User: What is the target?

Reply: It is a bacterial antitoxin of the MqsA family, from a type II toxin-antitoxin system, possibly just one domain.

User: Here is the target sequence: MTCGICGETTTDGHVTVTLERGRTVAVFRGVPAQVCPQCGEEWVDGEDAKRLDAALAKLVEAGVQVDVRDYAAAA

The starting antibody Fv is: VH: EVQLVESGGGLVKPGGSLKLSCAASGFTFSDSAMSWVRQSPEKRLEWVATITSKKGLTYYPDSVKGRFTISRDNAKNTLYLQMSSLRSDDTAIYYCTRLFTQYRYFEYWGQGTILTVSS VL: DIVVTQSPKFMSTSAGDRVSITCKARQDIEDDLNWYQQKPGQSPKLLIYRASNRHTGVPDRFTGSGSGTDFTLTISSVQSEDVADYFCQQLYAPPATFGAGTKLELK

Here is the predicted structure of the unmutated complex.
């Protein structure tokens, strides 16, 4: 894919995504991502981003304050 | 309670220089790519600078390249935009914004600071 | 640069109406299109990311759709608080570019 900042071709990688909403902090390790070798910025695919947001919403509804987990992609 | 507060705008004559500042709080500034986006009097939005979090690399569109310099001081949680060789078409509201690169959008926006370039 | 073109530039509507704003990219940008709302006197606020995903706190009446070159923001029942300017924005390739905006007013 093309890096949205610098235009270089990205490479496959895995990253940690930390999301905050209200009093909830969720940390997801091992999320598939595109990593720019030029600028080092990281891009998560739209389907993974949607899954992460759904997981965060459930944690917020359940009143969880901190959750750290390994990411489990469907399929 | 994320806050981005821009300052340093004002009235400048063409050819002049001005430095904008943006104080950040409520998120981990050093882990965030940061940008300046400006809005003209006609309400047109234009991206004008990005500084990356990991390598501190800077990027600009052709319209401002060579005239504007973005920088950051992570110890002070502060973003800067040094502008020189200002022209009347640089007149705009300048927003400090966080580029959430993992999700590919501009998430947090300040209230903006106004630059007017007029003779 | 990837130009994104919005239409209409101006829309006057009644509360409860369904309205649609379009954004056309000059090239295939996959789903890398975002929508922002800017209420009078305020800074822009993210509504929709990656063509169709509502940002947190955005009401269900806002729906994004499309991919490739043609994208639509739909408001299923306009409320008085939806009076604002709306902007699309691509981040498929640098530089990031914004549409010229659509002003939504109530009659």
């Amino acid at each position: 894919m093309t890096c949205g900042i610098c235009g270089e071709t990205t490479t496959d990688g895995h990253v940690t995504v930390t999301l905050e909403r209200g009093r909830t902090v969720a940390v997801f390790r091992g999320v598939p991502a595109q990593v720019c070798p030029q600028c080092g910025e990281e891009w998560v695919d739209g389907e993974d981003a949607k899954r992460l947001d759904a997981a965060l919403a459930k944690l917020v509804e359940a009143g969880v304050q901190v959750d750290v987990r390994d990411y489990a992609a469907a399929a | 309670e994320v806050q981005l507060v821009e300052s340093g705008g004002g009235l400048v004559k063409p050819g002049g220089s001005l430095k904008l500042s943006c104080a950040a709080s409520g998120f981990t500034f050093s882990d965030s790519a940061m940008s300046w986006v400006r809005q003209s009097p006609e309400k047109r939005l234009e991206w004008v600078a990005t500084i990356t979090s990991k390598k501190g690399l800077t990027y600009y569109p052709d319209s401002v390249k060579g005239r504007f310099t973005i920088s950051r001081d992570n110890a002070k949680n502060t973003l800067y935009l040094q502008m020189s060789s200002l022209r009347s078409d640089d007149t705009a509201i300048y927003y400090c914004t966080r580029l959430f690169t993992q999700y590919r959008y501009f998430e947090y926006w300040g209230q903006g600071t106004i630059l007017t370039v007029s003779s | 640069d990837i130009v994104v073109t919005q239409s209409p530039k101006f829309m006057s509507t009644s509360a409860g109406d369904r309205v649609s704003i379009t954004c056309k990219a000059r090239q295939d940008i996959e789903d890398d299109l975002n929508w922002y709302q800017q209420k009078p006197g305020q800074s822009p606020k993210l509504l929709i990311y990656r063509a169709s995903n509502r940002h947190t706190g955005v009401p269900d009446r806002f729906t994004g759709s499309g991919s490739g070159t043609d994208f639509t923001l739909t408001i299923s029942s306009v409320q008085s608080e939806d009076v604002a300017d709306y902007f699309c924005q691509q981040l498929y390739a640098p530089p990031a570019t914004f549409g010229a905006g659509t002003k939504l007013e109530l009659k």

Where is the site?

Reply: Numbering each chain sequentially, it covers the target's loops at M1 to G7 and P37 to C39, strands at V15 to R21 and G40 to W43, the V44–D45 link, and a helical face from G46 to D53. Binder residues always carry VH or VL here. All structures and binding outcomes are computer predictions, not measurements.

User: What does VH T50I in CDR-H2 do?

Reply: Predicted affinity holds steady, so the starting sequence remains the working design. Threonine and isoleucine both rest against target I5, and the extra hydrophobic bulk brings no evident benefit.

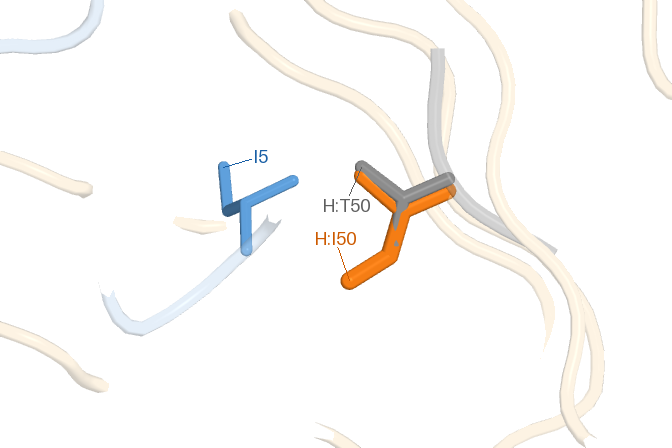
VH T50I beside target I5, with the old side chain gray, the new one orange and target residues blue. Throughout, dashed lines are the polar contacts of just the one model drawn; the description keeps to bonds found in a majority of the models.

User: What about VH T101R in CDR-H3, with VL T56I in CDR-L2 and VL Y92S in CDR-L3?

Reply: The modelled interface deteriorates, and the replacements are dropped. VH T101 hydrogen-bonds to target E41 and lies against W43, whereas arginine only grazes E42. VL I56 still touches target R21 but cannot hydrogen-bond to it, and VL S92, like the tyrosine, makes little contact. The lost polar bonds may matter, though no single replacement can be blamed.

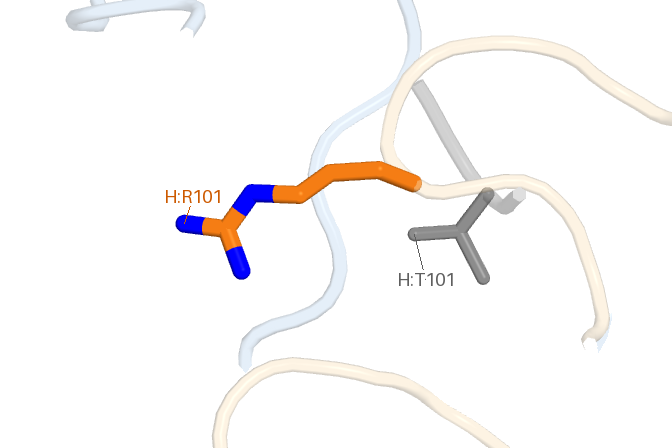
VH T101R, with the old binder laid onto the new pose and no target residue near enough to draw.

User: And VH K54G in CDR-H2, VH Y103F and the framework replacement VL Y49Q?

Reply: Predicted affinity is about level, leaving the working design unchanged. Both tyrosines give up hydrogen bonds to target D53, while VH F103 stays against L19 and A49 and reaches L52. VH K54 has only glancing contacts to lose. The bonds to D53 appear dispensable here.

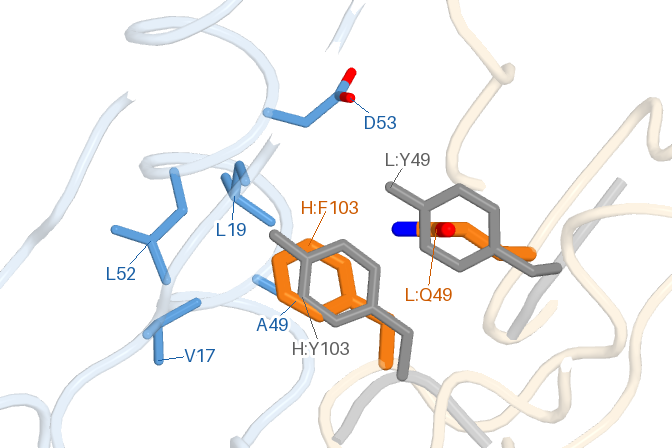
VH Y103F and VL Y49Q with target L19, A49, L52 and D53.

User: How does a design with VH S53N, VL Y49L and VL R50N fare?

Reply: Predicted affinity falls, and it is set aside. In the working design, VH S53 hydrogen-bonds to target E41, VL Y49 bonds to D53, and VL R50 touches G46. The variant has no reliable pose, so its contacts cannot explain the result.

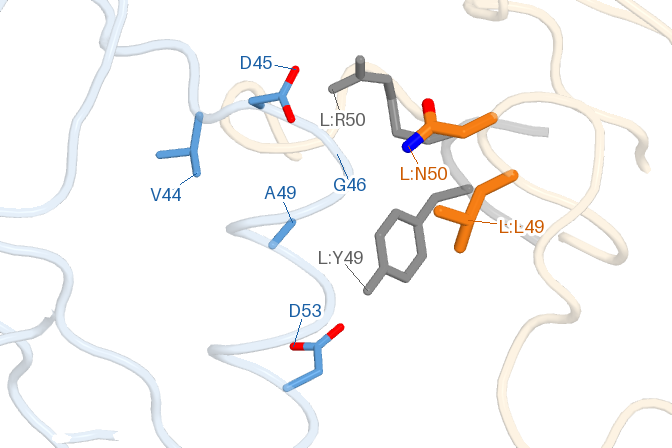
VL R50N and VL Y49L near target D45, G46, A49 and D53.

User: What happens with VH L57S, VH Y103L and VL A93P?

Reply: The modelled interface improves, making this the working design. Yet each new residue touches less: VH S57 loosens the contact with target C39, VH L103 keeps only A49, and VL P93 loses faint contacts with T2 and G4. Neighbouring VL Y92, however, now meets target M1 and T2 and bonds to the T2 backbone. Proline may favorably shape CDR-L3, but its contribution is not isolated.

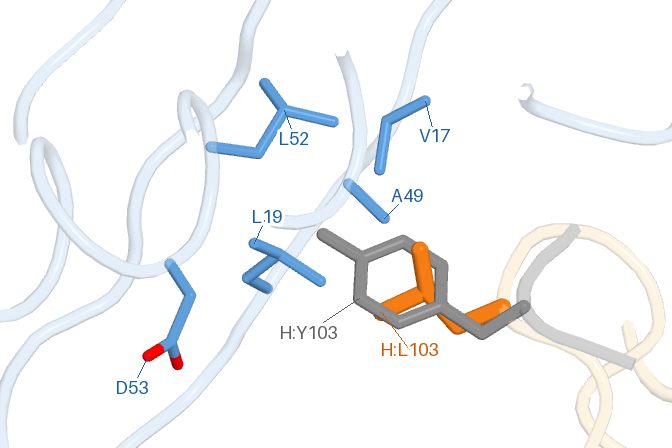
VH Y103L with target L19, A49, L52 and D53.

User: What follows from VH F100G, VH T101V and VL N53H?

Reply: Predicted affinity falls sharply, so none is kept. Glycine removes the VH F100 ring that lies against target L19, valine lacks the hydroxyl VH T101 offers E41, and VL N53 only brushes K50 beforehand. The CDR-H3 changes are plausible causes, but the variant's pose is too uncertain to tell.

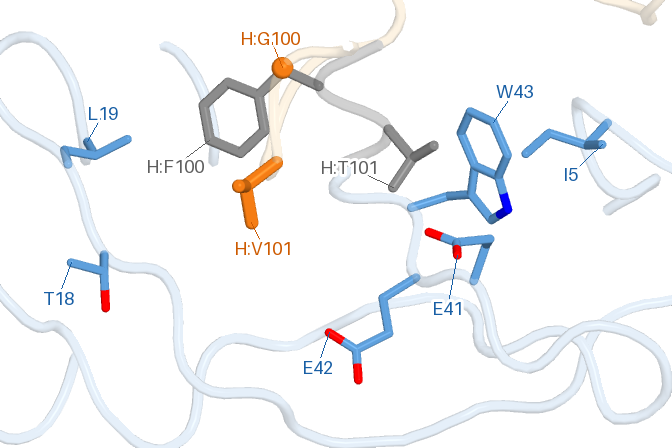
VH T101V and VH F100G laid onto the earlier design's pose, near target L19, E41 and W43.

User: What about VL L91V alone, in CDR-L3?

Reply: The modelled interface deteriorates, and leucine stays. It reaches target W43, which the shorter valine does not, and VH T101 loses its W43 contact too. Covering this tryptophan seems to require enough side-chain length.

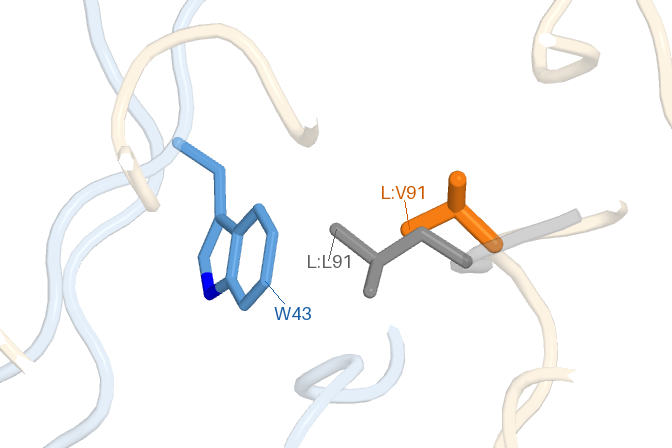
VL L91V beside target W43.

User: And VH R104K in CDR-H3?

Reply: Predicted affinity falls, so arginine is retained. Lysine keeps the positive charge and the contact with target W43 but loses the hydrogen bond to the V44 backbone. Arginine's longer reach and flat guanidinium group probably suit that bond better, and new VL contacts elsewhere do not compensate.

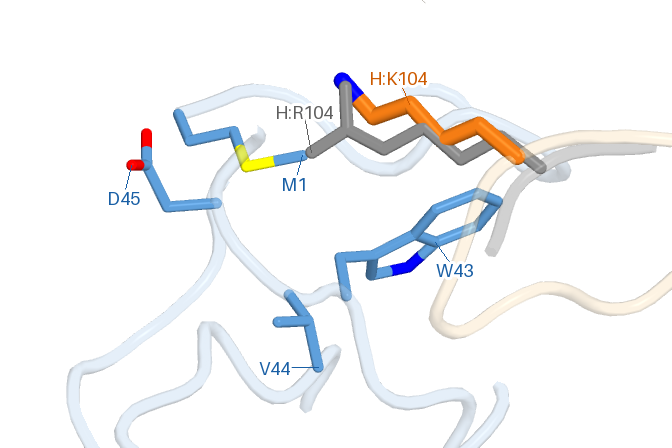
VH R104K with target M1, W43, V44 and D45.

User: What does VL Y92M do?

Reply: Predicted affinity rises, and methionine joins the working design. Tyrosine touches target M1 and T2 and bonds to the T2 backbone. Methionine gives up T2, keeps M1 and adds C3, G4 and W43, while VL P94 regains I5. A flexible nonpolar chain seems to fit between the N-terminal loop and the tryptophan better than a rigid ring.

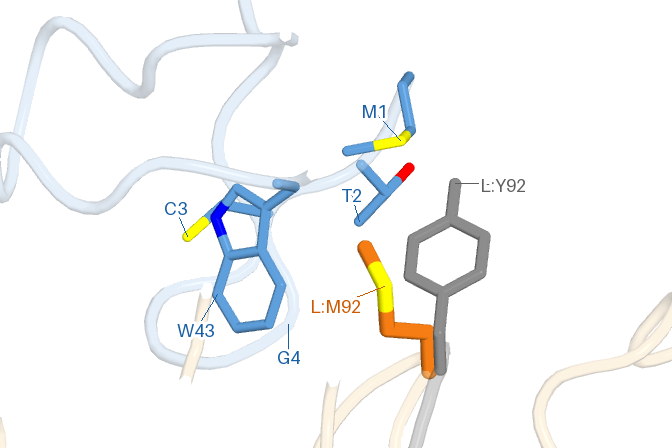
VL Y92M among target M1, T2, C3, G4 and W43.

User: How about VL H55F in CDR-L2?

Reply: The modelled interface is neither better nor worse, and the replacement is not adopted. Histidine has no stable target contact, while phenylalanine lies against target R21. Aromatic rings can pair well with arginine, but this contact alone brings no clear gain.

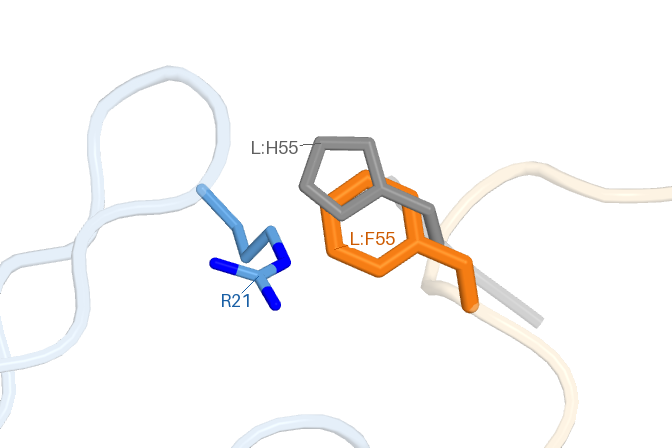
VL H55F beside target R21.

User: What comes of VH K55S, VH T101F and VH Q102I?

Reply: The modelled interface deteriorates badly, and the working design stands. VH S55 trades lysine's bonds to the target P37 and Q38 backbone for a bond to the C39 backbone. VH F101 touches I5, E41 and W43 but loses threonine's hydrogen bonds. VH I102 touches V17 and V44, without glutamine's bonds to T16 and E42 or its backbone pairing with E42 and V44. Nonpolar contact seems a poor substitute for this network, though the effects cannot be separated.

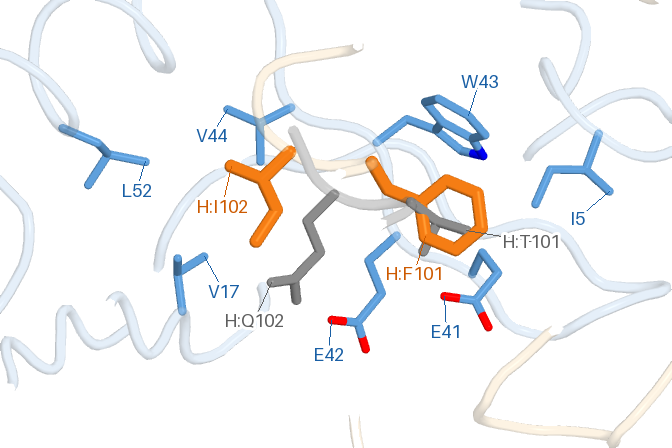
VH Q102I and VH T101F with target V17, E41, E42, W43 and V44.

User: And VH F100V by itself?

Reply: Predicted affinity falls, so phenylalanine remains. Valine cannot reach target L19, and VH Q102 loses its bonds to T16 and E42. New bonds from VH T28 to target E20 do not make up for this. The ring may both cover L19 and position CDR-H3.

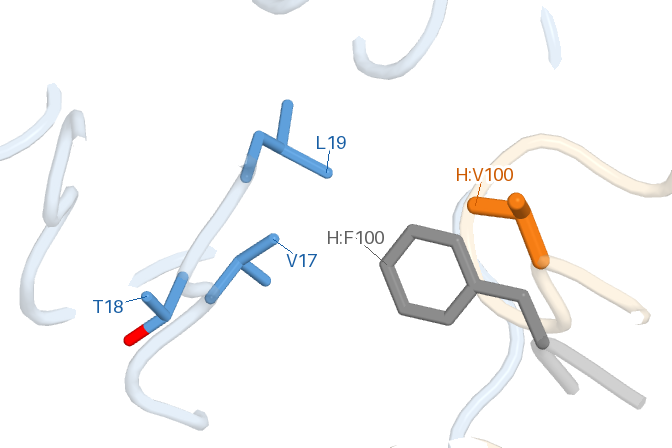
VH F100V near target V17, T18 and L19.

User: What about VH S53T, VH T101L and VH L103P?

Reply: There is a steep fall in predicted affinity, and the design is discarded. Beforehand, VH S53 and VH T101 hydrogen-bond to target E41, and VH L103 touches A49. Leucine removes a hydroxyl and proline restricts the backbone, but with no trustworthy pose these remain possible explanations only.

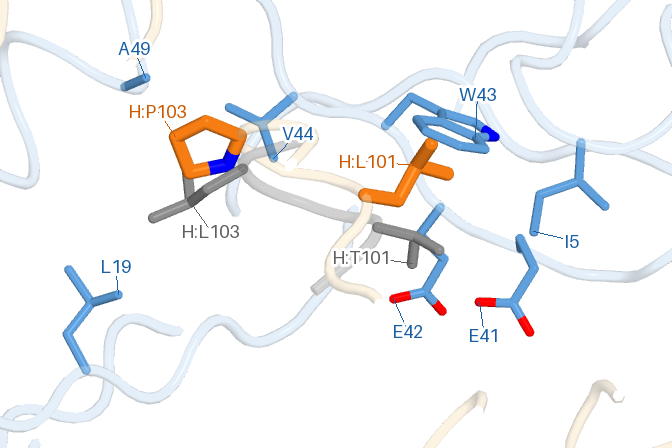
VH T101L and VH L103P laid onto the earlier design's pose, near target E41, W43 and A49.

User: What does VH R104P do?

Reply: The modelled interface deteriorates severely, so arginine stays. Proline still touches target W43 but makes no bond to V44, and VH Q102 loses its backbone pairing with E42 and its bond to T16. Beyond the bond that lysine also loses, proline probably distorts the loop.

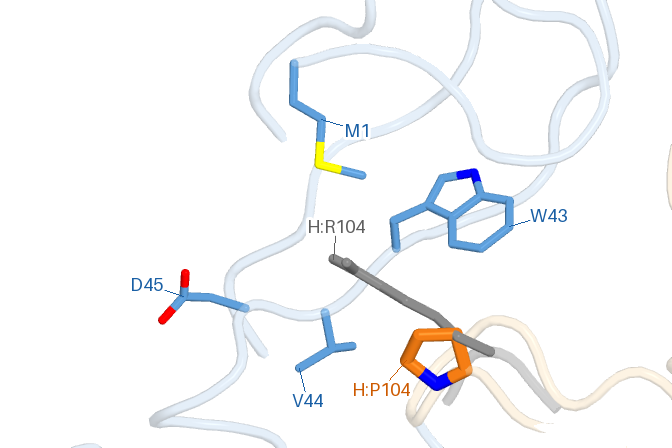
VH R104P with target M1, W43, V44 and D45.

User: How do VH L103M, VL Y49H and VL H55F fare together?

Reply: Predicted affinity rises, and all three enter the working design. Methionine keeps leucine's contact with target A49 and extends to L19. VL H49 preserves tyrosine's hydrogen bond to D53, and VL F55 again meets R21. Since VL H55F alone is neutral, the gain may come from the other replacements or from the combination.

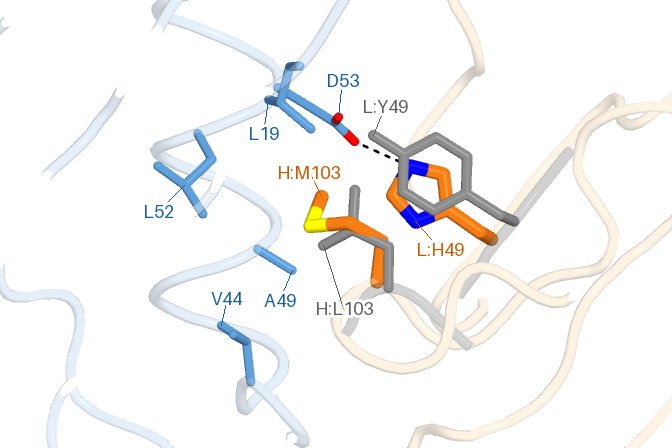
VH L103M and VL Y49H with target L19, A49, L52 and D53.

User: What does VH F100V do in this background?

Reply: The modelled interface deteriorates greatly, and the replacement is rejected. Valine again loses target L19, and this time VH T101 loses its bond to the E42 backbone. Having VH M103 against L19 apparently cannot stand in for the ring.

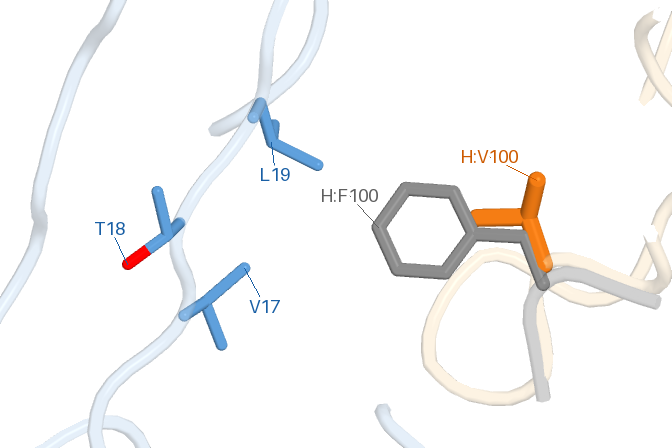
VH F100V with target V17, T18 and L19.

User: Which design is best overall?

Reply: The working design, which carries VH L57S and Y103M with VL Y49H, H55F, Y92M and A93P. Its predicted affinity is far above the start's, and its interface is modelled with confidence.

Its sequence is: VH: EVQLVESGGGLVKPGGSLKLSCAASGFTFSDSAMSWVRQSPEKRLEWVATITSKKGSTYYPDSVKGRFTISRDNAKNTLYLQMSSLRSDDTAIYYCTRLFTQMRYFEYWGQGTILTVSS VL: DIVVTQSPKFMSTSAGDRVSITCKARQDIEDDLNWYQQKPGQSPKLLIHRASNRFTGVPDRFTGSGSGTDFTLTISSVQSEDVADYFCQQLMPPPATFGAGTKLELK

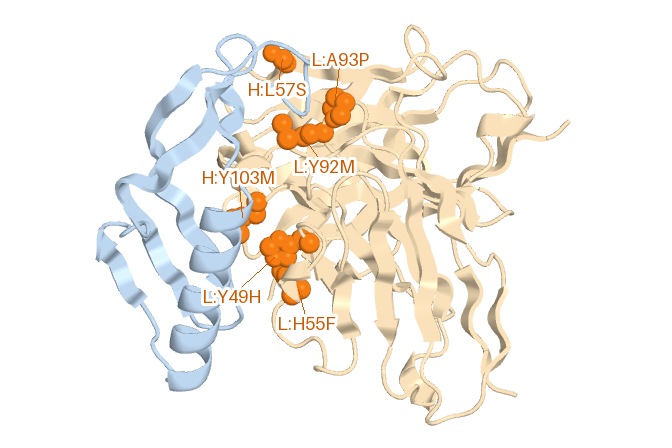
The final complex, with the target pale blue, the binder pale orange and side chains that differ from the start as orange spheres.

User: What does this target want from a binder?

Reply: The predictions favor a CDR-H3 that pairs with the target's backbone at E42 and V44, supported by nonpolar contacts around L19 and W43. Single replacements give the firmest evidence: a large ring at VH F100 for L19, arginine at VH R104 for W43 and the V44 backbone, leucine's reach at VL L91 for W43, and a flexible nonpolar chain at VL M92 for W43 and the N-terminal loop.

Combined replacements suggest, less firmly, keeping small hydroxyl side chains at VH S53 and VH T101 for target E41, an amide at VH Q102 for T16 and E42, and methionine at VH M103 for L19 and A49. Hydrogen bonds to target D53 look more negotiable.

The predictions disfavor shortening the side chains that cover target L19 and W43, putting proline at VH 103 or 104, and trading CDR-H3's hydrogen bonds for hydrophobic bulk.